# Editing a minibinder against an HTH merR-type domain-containing protein from Bacillota

Target sequence: MKGVTNIYSIKEAATITELSEHTIRYYTDMGLVPSLIRDKNNRRVFNQTSINWLTGIKNLRETGMSLEAIKHYISLCLLGDSTIKERADIIQSQKEKALVKLTEAQKRVAYLEKKSNTYQELINQKTASNDPLNPATWEEEAVLRNRT

Starting minibinder: VEFIIAFLRKLEEIEDPEEAAEFVLDVLGGDPDPWGTLADDFEYVYRHSPVSDREKEIIARIREILKEFLESGDMSLEDLAEALKEYFEERQQ

Structure prediction before any mutation:
Amino acid sequence: MKGVTNIYSIKEAATITELSEHTIRYYTDMGLVPSLIRDKNNRRVFNQTSINWLTGIKNLRETGMSLEAIKHYISLCLLGDSTIKERADIIQSQKEKALVKLTEAQKRVAYLEKKSNTYQELINQKTASNDPLNPATWEEEAVLRNRT
Amino acid sequence: VEFIIAFLRKLEEIEDPEEAAEFVLDVLGGDPDPWGTLADDFEYVYRHSPVSDREKEIIARIREILKEFLESGDMSLEDLAEALKEYFEERQQ
Repeated sequence: MKGVTNIYSIKEAATITELSEHTIRYYTDMGLVPSLIRDKNNRRVFNQTSINWLTGIKNLRETGMSLEAIKHYISLCLLGDSTIKERADIIQSQKEKALVKLTEAQKRVAYLEKKSNTYQELINQKTASNDPLNPATWEEEAVLRNRT
Repeated sequence: VEFIIAFLRKLEEIEDPEEAAEFVLDVLGGDPDPWGTLADDFEYVYRHSPVSDREKEIIARIREILKEFLESGDMSLEDLAEALKEYFEERQQ
């Protein structure tokens, strides 16, 4: 797309990115949006490139990447093709951190699935005696039955 | 350091408690380690930053609210937003 027709105000940019105007001001003041332009009244003007920078910041933040790291990553982007390997290494490192968090979340889901299955068995039996998952109702025998 | 100071200065400029809560949530709310957002080693950078006693109090109160959210498991994102809003409403008194 070679057009320069899409110019956005900060209010429009906030709607598009789902960031508050305060957040956008904070990011632009910290130099995280290199394509930012100011009009003759000193108002921030956003084009599609500026929106893409903001969306990129939001996405990287959601992976847990710090703003200092994001600023460094953006500075590497501005240097061009010579930094492609370093930028790839940064993304790979962040991906590895995200995978650790995913693995921990999967362990929590597996625990809850096991517990949910046990409750489903109790419900299907339609019995209220000796709930092995409720300590308030435990007998030694019920606790031992729940061990595998 | 630069992101911590700018964050605090921007936050103090926000008069509307709801907007302040929204700003905190946008910047810090998407990460289980929210202080790492502002610096890779927040505790070291914060300790060595030129922040005022008032700014330290603001950070401490926000940290406590976020800690309750992260540790309780009972607090929704909406509950967190309301807790932040209430803090900012009290600060204006």

All structures and outcomes here are computed predictions, and none has been checked by experiment.

## K10→E and T37→E

What happens with glutamate at binder positions 10 and 37? The modelled interface deteriorates, so the starting design remains the template, the best design so far, on which edits are made.

In helix 1, K10 lies against target Y26 and forms a salt bridge with D29. E10 turns to target H22 and R25 but puts its negative charge near D29. In helix 3, T37 touches and hydrogen-bonds to target R61 and L67, whereas E37 has no lasting contact. Either edit could be responsible.

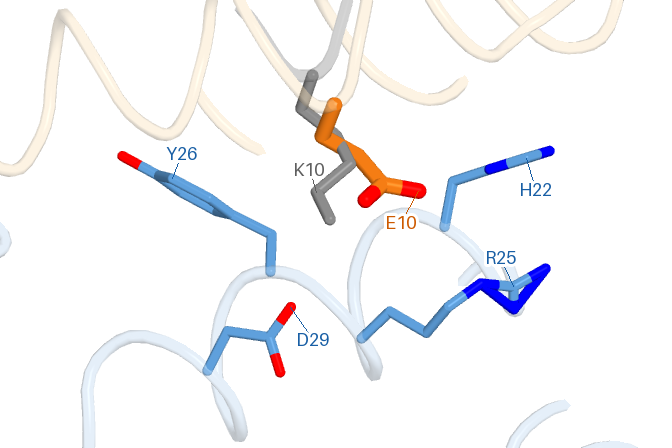
K10→E beside target H22, R25, Y26 and D29, with the old side chain gray, the new one orange and target residues blue. Throughout, dashed lines are the polar contacts of just the one model drawn; the text follows the consensus of the predictions, so the two can differ.

## F3→D and G36→V

How does the binder respond to F3→D with G36→V? The modelled interface deteriorates sharply, and the template is unchanged.

Binder F3, in helix 1, nestles among target M30, L32, L67, E68 and K71, while its backbone hydrogen-bonds to Y26. A small, charged aspartate probably suits this largely greasy pocket poorly. Valine also adds bulk in helix 3, where G36 grazes target S66. The variant has no reliable placement, so its contacts are unknown.

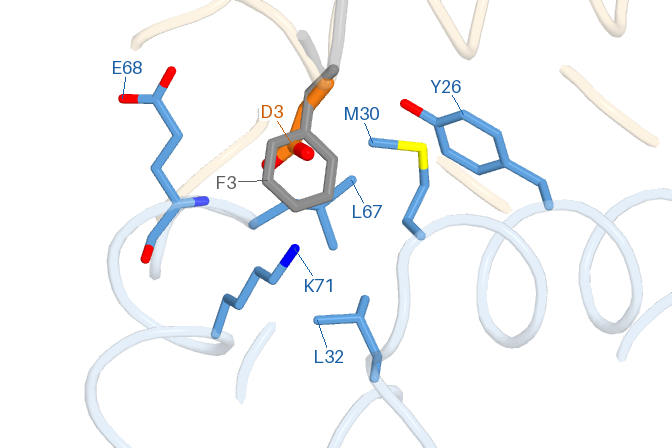
F3→D, laid onto the earlier design's pose, with target Y26, M30, L32, L67, E68 and K71.

## F3→W, F7→Y, G30→N and G36→L

What comes of enlarging these four binder residues? The modelled interface deteriorates greatly, and the edits are dropped.

No dependable binding position emerges. Tryptophan may overfill the pocket around F3, and tyrosine adds a hydroxyl where F7 rests on target Y26. The two glycines, which only brush the target near R61, E62 and S66, may also need their flexibility. These explanations cannot be separated.

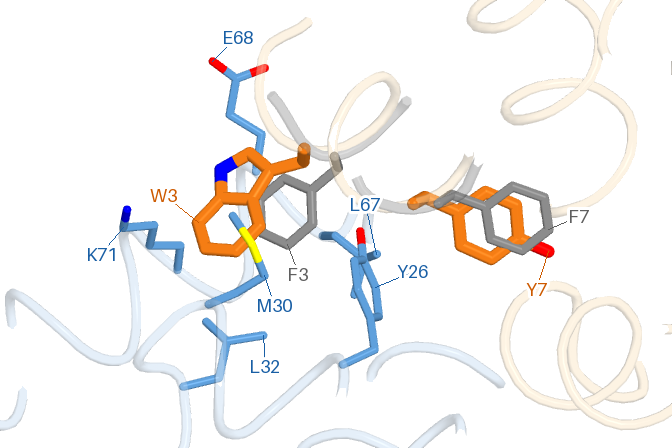
F3→W and F7→Y with target Y26, M30, L32, L67, E68 and K71.

## I14→V and D26→L

How does the binder fare with I14→V and D26→L? The template stays, because the modelled interface deteriorates severely.

In helix 2, binder D26 sits against target L19 and T23 and hydrogen-bonds to T23 and to both the side chain and backbone of S20. Leucine's side chain cannot make such bonds, which may explain why the variant finds no clear position. Valine also shortens loop residue I14, which leans on target H22.

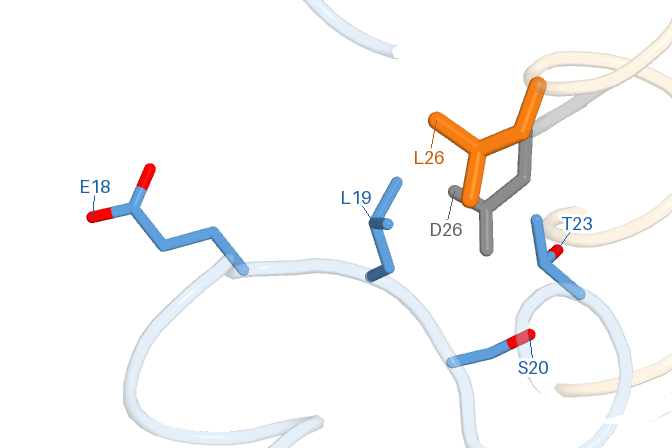
D26→L with target E18, L19, S20 and T23.

## E22→K and A81→K

What do lysines at binder positions 22 and 81 do? The modelled interface improves, and this variant becomes the template.

E22, in helix 2, hardly reaches target S20. K22 lies against it and hydrogen-bonds to the backbone of target E18, and a positive charge plausibly suits that acidic neighbor. Position 81, in helix 5, has no steady contact either way, making K22 the likelier contributor. The gain comes despite binder T37 loosening its hold on target R61 and L67.

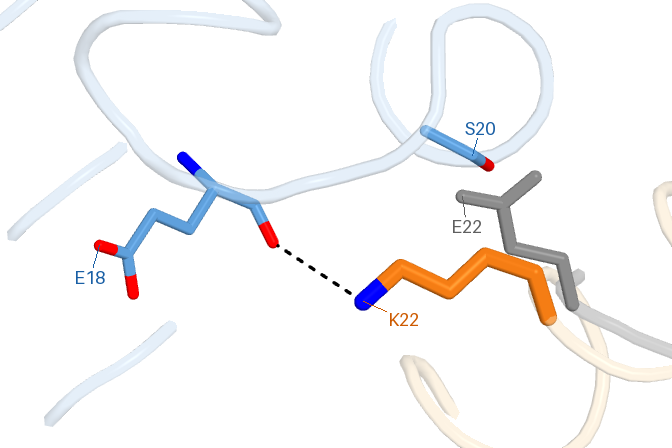
E22→K with target E18 and S20.

## F3→I and T37→S

Where do F3→I and T37→S lead? The modelled interface deteriorates markedly, and neither edit is kept.

Binder I3 retains the backbone bond to target Y26 and touches M30, L67 and E68, but loses L32 and K71. A branched side chain seems to fill the pocket less fully than a phenyl ring. Position 37 merely trades a faint contact with target R61 for one with S66.

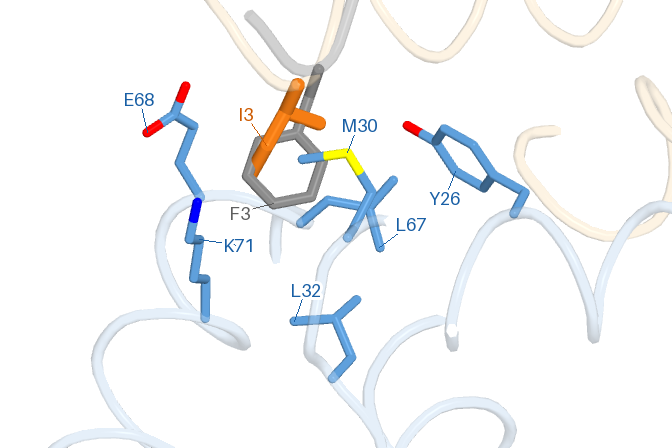
F3→I with target Y26, M30, L32, L67, E68 and K71.

## F7→L and D26→Y

What follows from F7→L with D26→Y? The modelled interface deteriorates steeply, leaving the template as it is.

The variant cannot be placed with confidence. Leucine removes the binder ring that meets target Y26, while tyrosine replaces the compact carboxylate bonded to target S20 and T23 with a bulky ring. Both are plausible causes.

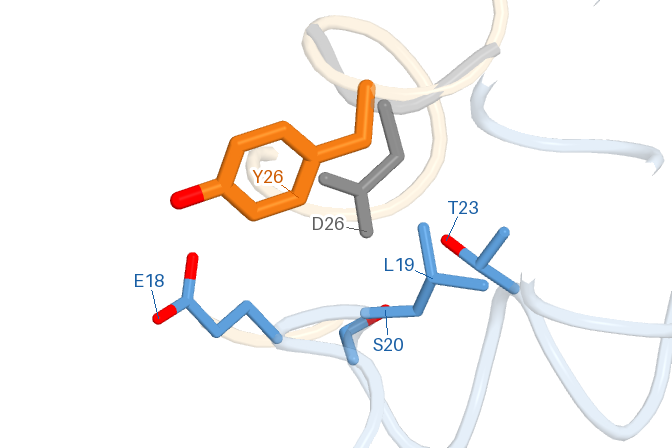
D26→Y, laid onto the earlier design's pose, with target E18, L19, S20 and T23.

## E19→V and D26→V

What if binder E19 and D26 both become valine? Both edits are discarded, as the modelled interface deteriorates drastically.

E19 touches and hydrogen-bonds to target H22, and D26 bonds to target S20 and T23. Valine can replace neither set of bonds, and its branched shape is less favorable in a helix. Either effect may underlie the lack of a trustworthy pose.

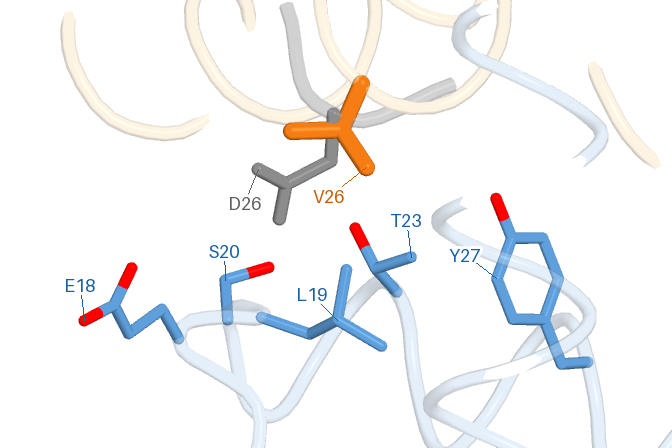
D26→V with target E18, L19, S20, T23 and Y27.

## I14→Q and L28→F

What is the effect of I14→Q with L28→F? The modelled interface deteriorates by a wide margin, so the template stands.

Glutamine makes the binder's nonpolar contact with target H22 polar. L28, in helix 2, only skims target R61, so a larger ring there might disturb the binder's own packing. With no settled arrangement predicted, both ideas remain conjecture.

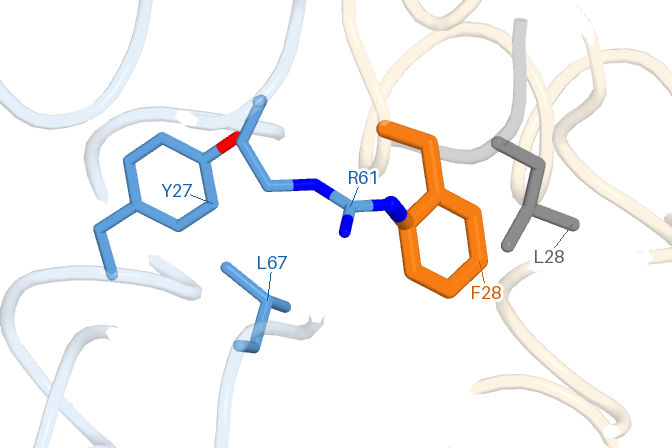
L28→F with target Y27, R61 and L67.

## F7→V and T37→Y

How do F7→V and T37→Y play out? The modelled interface deteriorates heavily, and the variant is set aside.

Its position on the target is uncertain. Valine is probably too short to cover target Y26 as binder F7 does. Tyrosine may also crowd position 37, where threonine only just reaches target R61.

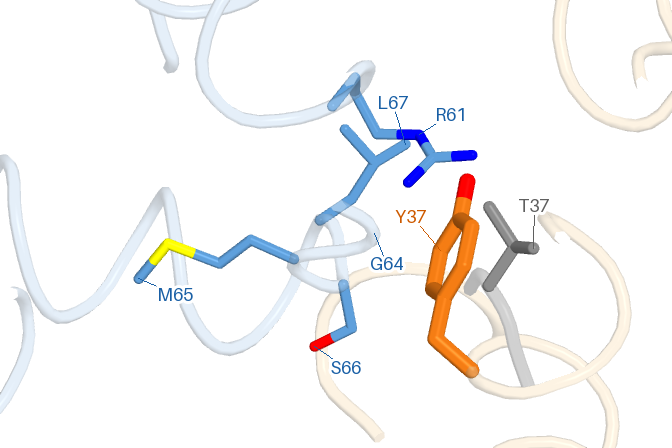
T37→Y, laid onto the earlier design's pose, with target R61, G64, M65, S66 and L67.

## D40→K and D41→E

What happens when helix 3 takes D40→K and D41→E? The modelled interface improves, and both edits join the template.

Neither binder aspartate has a steady target contact in the preceding template. K40 has none either, while the longer E41 brushes target S66 and L67. Binder V27 gains contact with target Y27. Less negative charge near target E68 may help, but the contacts explain little of the gain.

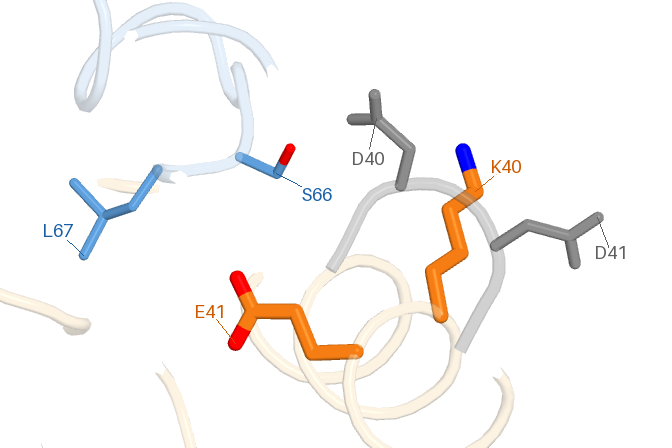
D41→E and D40→K with target S66 and L67, the old binder laid onto the new pose.

## A6→G, D26→E, D31→N and A39→V

How does the binder take this set of four edits? The modelled interface deteriorates substantially, and the set is not adopted.

Binder E26 preserves aspartate's hydrogen bonds to target S20 and T23, yet neighboring K22 loses its bond to target E18, perhaps because the longer side chain shifts helix 2. G6 loosens the contact with target M30, N31 gives up a salt bridge to target R61, and binder P32 leaves target T63 and G64. Position 39 stays out of contact. No single cause is isolated.

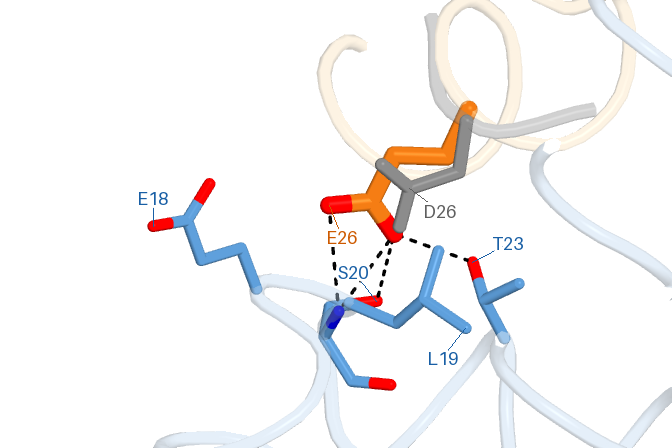
D26→E with target E18, L19, S20 and T23.

## F3→M and E41→Y

What results from F3→M with E41→Y? The template is retained, since the modelled interface deteriorates sharply.

Binder M3 keeps the backbone bond to target Y26 and reaches L67, E68 and K71, but misses M30 and L32. Like isoleucine, it appears to fill only part of the pocket. Y41 makes only glancing contacts, and binder V27 loses target Y27.

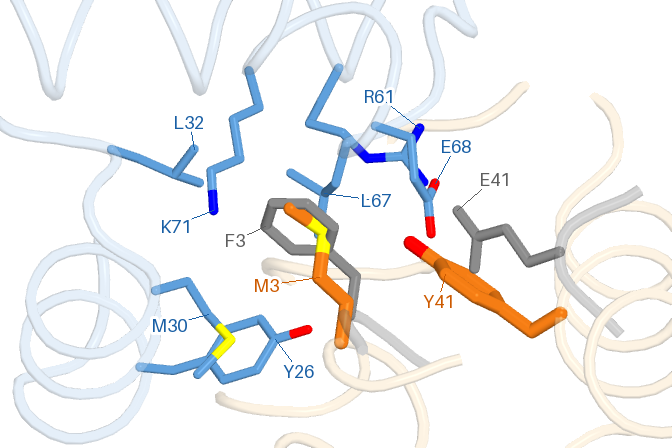
F3→M and E41→Y with target Y26, M30, L32, R61, L67, E68 and K71.

## V1→N, P32→E, E43→A and L77→K

What do these four scattered edits bring? The modelled interface deteriorates, and none is carried forward.

Binder P32, in helix 3, rests on target T63, G64 and K101. E32 forms a salt bridge with K101 but loses the other two. N1 adds a backbone bond to target E68, and binder E2 pairs with target K71. Positions 43 and 77 have no steady contacts, though L77→K might unsettle the fold. Added polar contacts do not guarantee a better prediction.

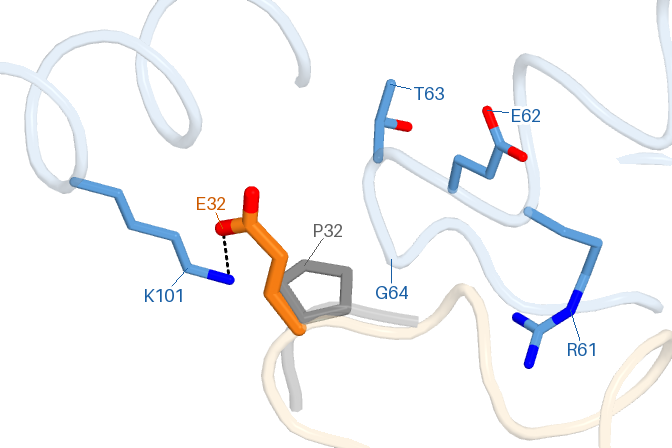
P32→E with target R61, E62, T63, G64 and K101.

## K22→E and K81→A

What if binder positions 22 and 81 return to their original residues? The modelled interface deteriorates greatly, so both lysines stay.

E22 loses the bond to the backbone of target E18 and scarcely meets S20, while position 81 still has no contact. Binder V27 also loses target Y27, and binder E41 approaches the like-charged target E68. The lysines thus help as a pair in two backgrounds, probably through K22.

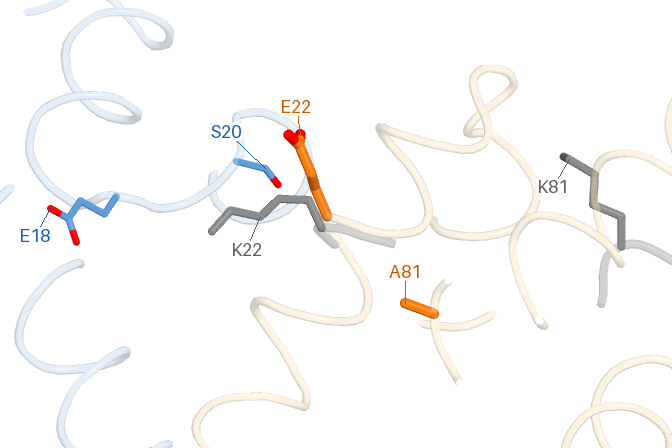
K22→E and K81→A with target E18 and S20.

## A6→G, D31→N, P34→N and L38→M

What happens when A6→G and D31→N accompany P34→N and L38→M? The modelled interface improves, making this variant the template.

Binder loop residue 31 exchanges its salt bridge with target R61 for a hydrogen bond to the backbone of E62, and binder G30 bonds to E62 as well. A neutral amide may sit more easily beside that glutamate. In helix 3, N34 newly touches target G64 and M38 grazes R61. These gains apparently outweigh G6's looser contact with target M30 and other small losses.

Since A6→G and D31→N are tolerated here, the earlier setback with them more likely involves D26→E or A39→V.

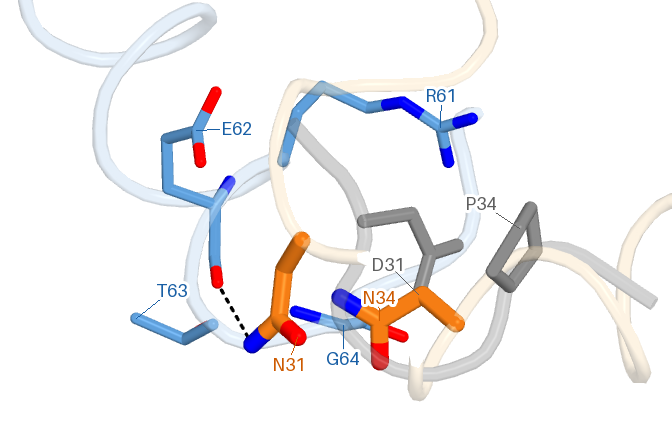
D31→N and P34→N with target R61, E62, T63 and G64.

## The best design and what the target wants

This last template is the best overall, with a confidently modelled interface that improves greatly on the start. It carries A6→G, E22→K, D31→N, P34→N, L38→M, D40→K, D41→E and A81→K.

Final sequence: VEFIIGFLRKLEEIEDPEEAAKFVLDVLGGNPDNWGTMAKEFEYVYRHSPVSDREKEIIARIREILKEFLESGDMSLEDLKEALKEYFEERQQ

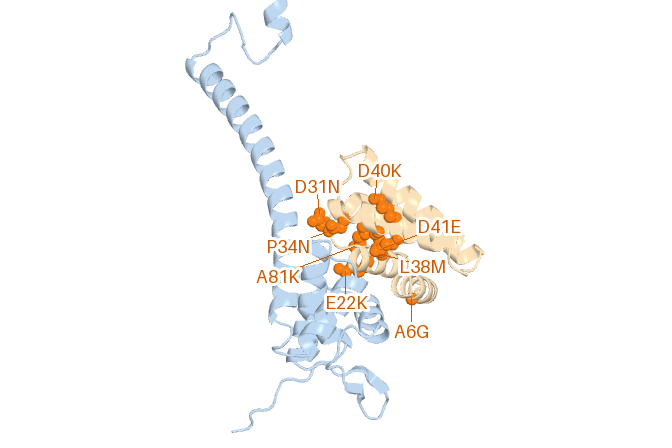
The final complex, with the target pale blue, the binder pale orange and side chains that differ from the start as orange spheres.

The predictions favor a binder with phenylalanine at position 3, filling the pocket of target M30, L32, L67, E68 and K71. Binder F7, F23, V27 and K10 surround target Y26, with K10 also pairing with D29, while binder I14 and E19 meet target H22. Binder position 26 does best as a short aspartate bonded to target S20 and T23, and position 22 as a lysine reaching the backbone of target E18. Near target E62 and G64, the favored design uses neutral, polar asparagines at 31 and 34.

The predictions argue against replacing binder F3, F7 or D26, even with similar residues, against an acid at 22, and against enlarging positions 36 and 37. Because every variant combines edits, these preferences are inferences from recurring patterns.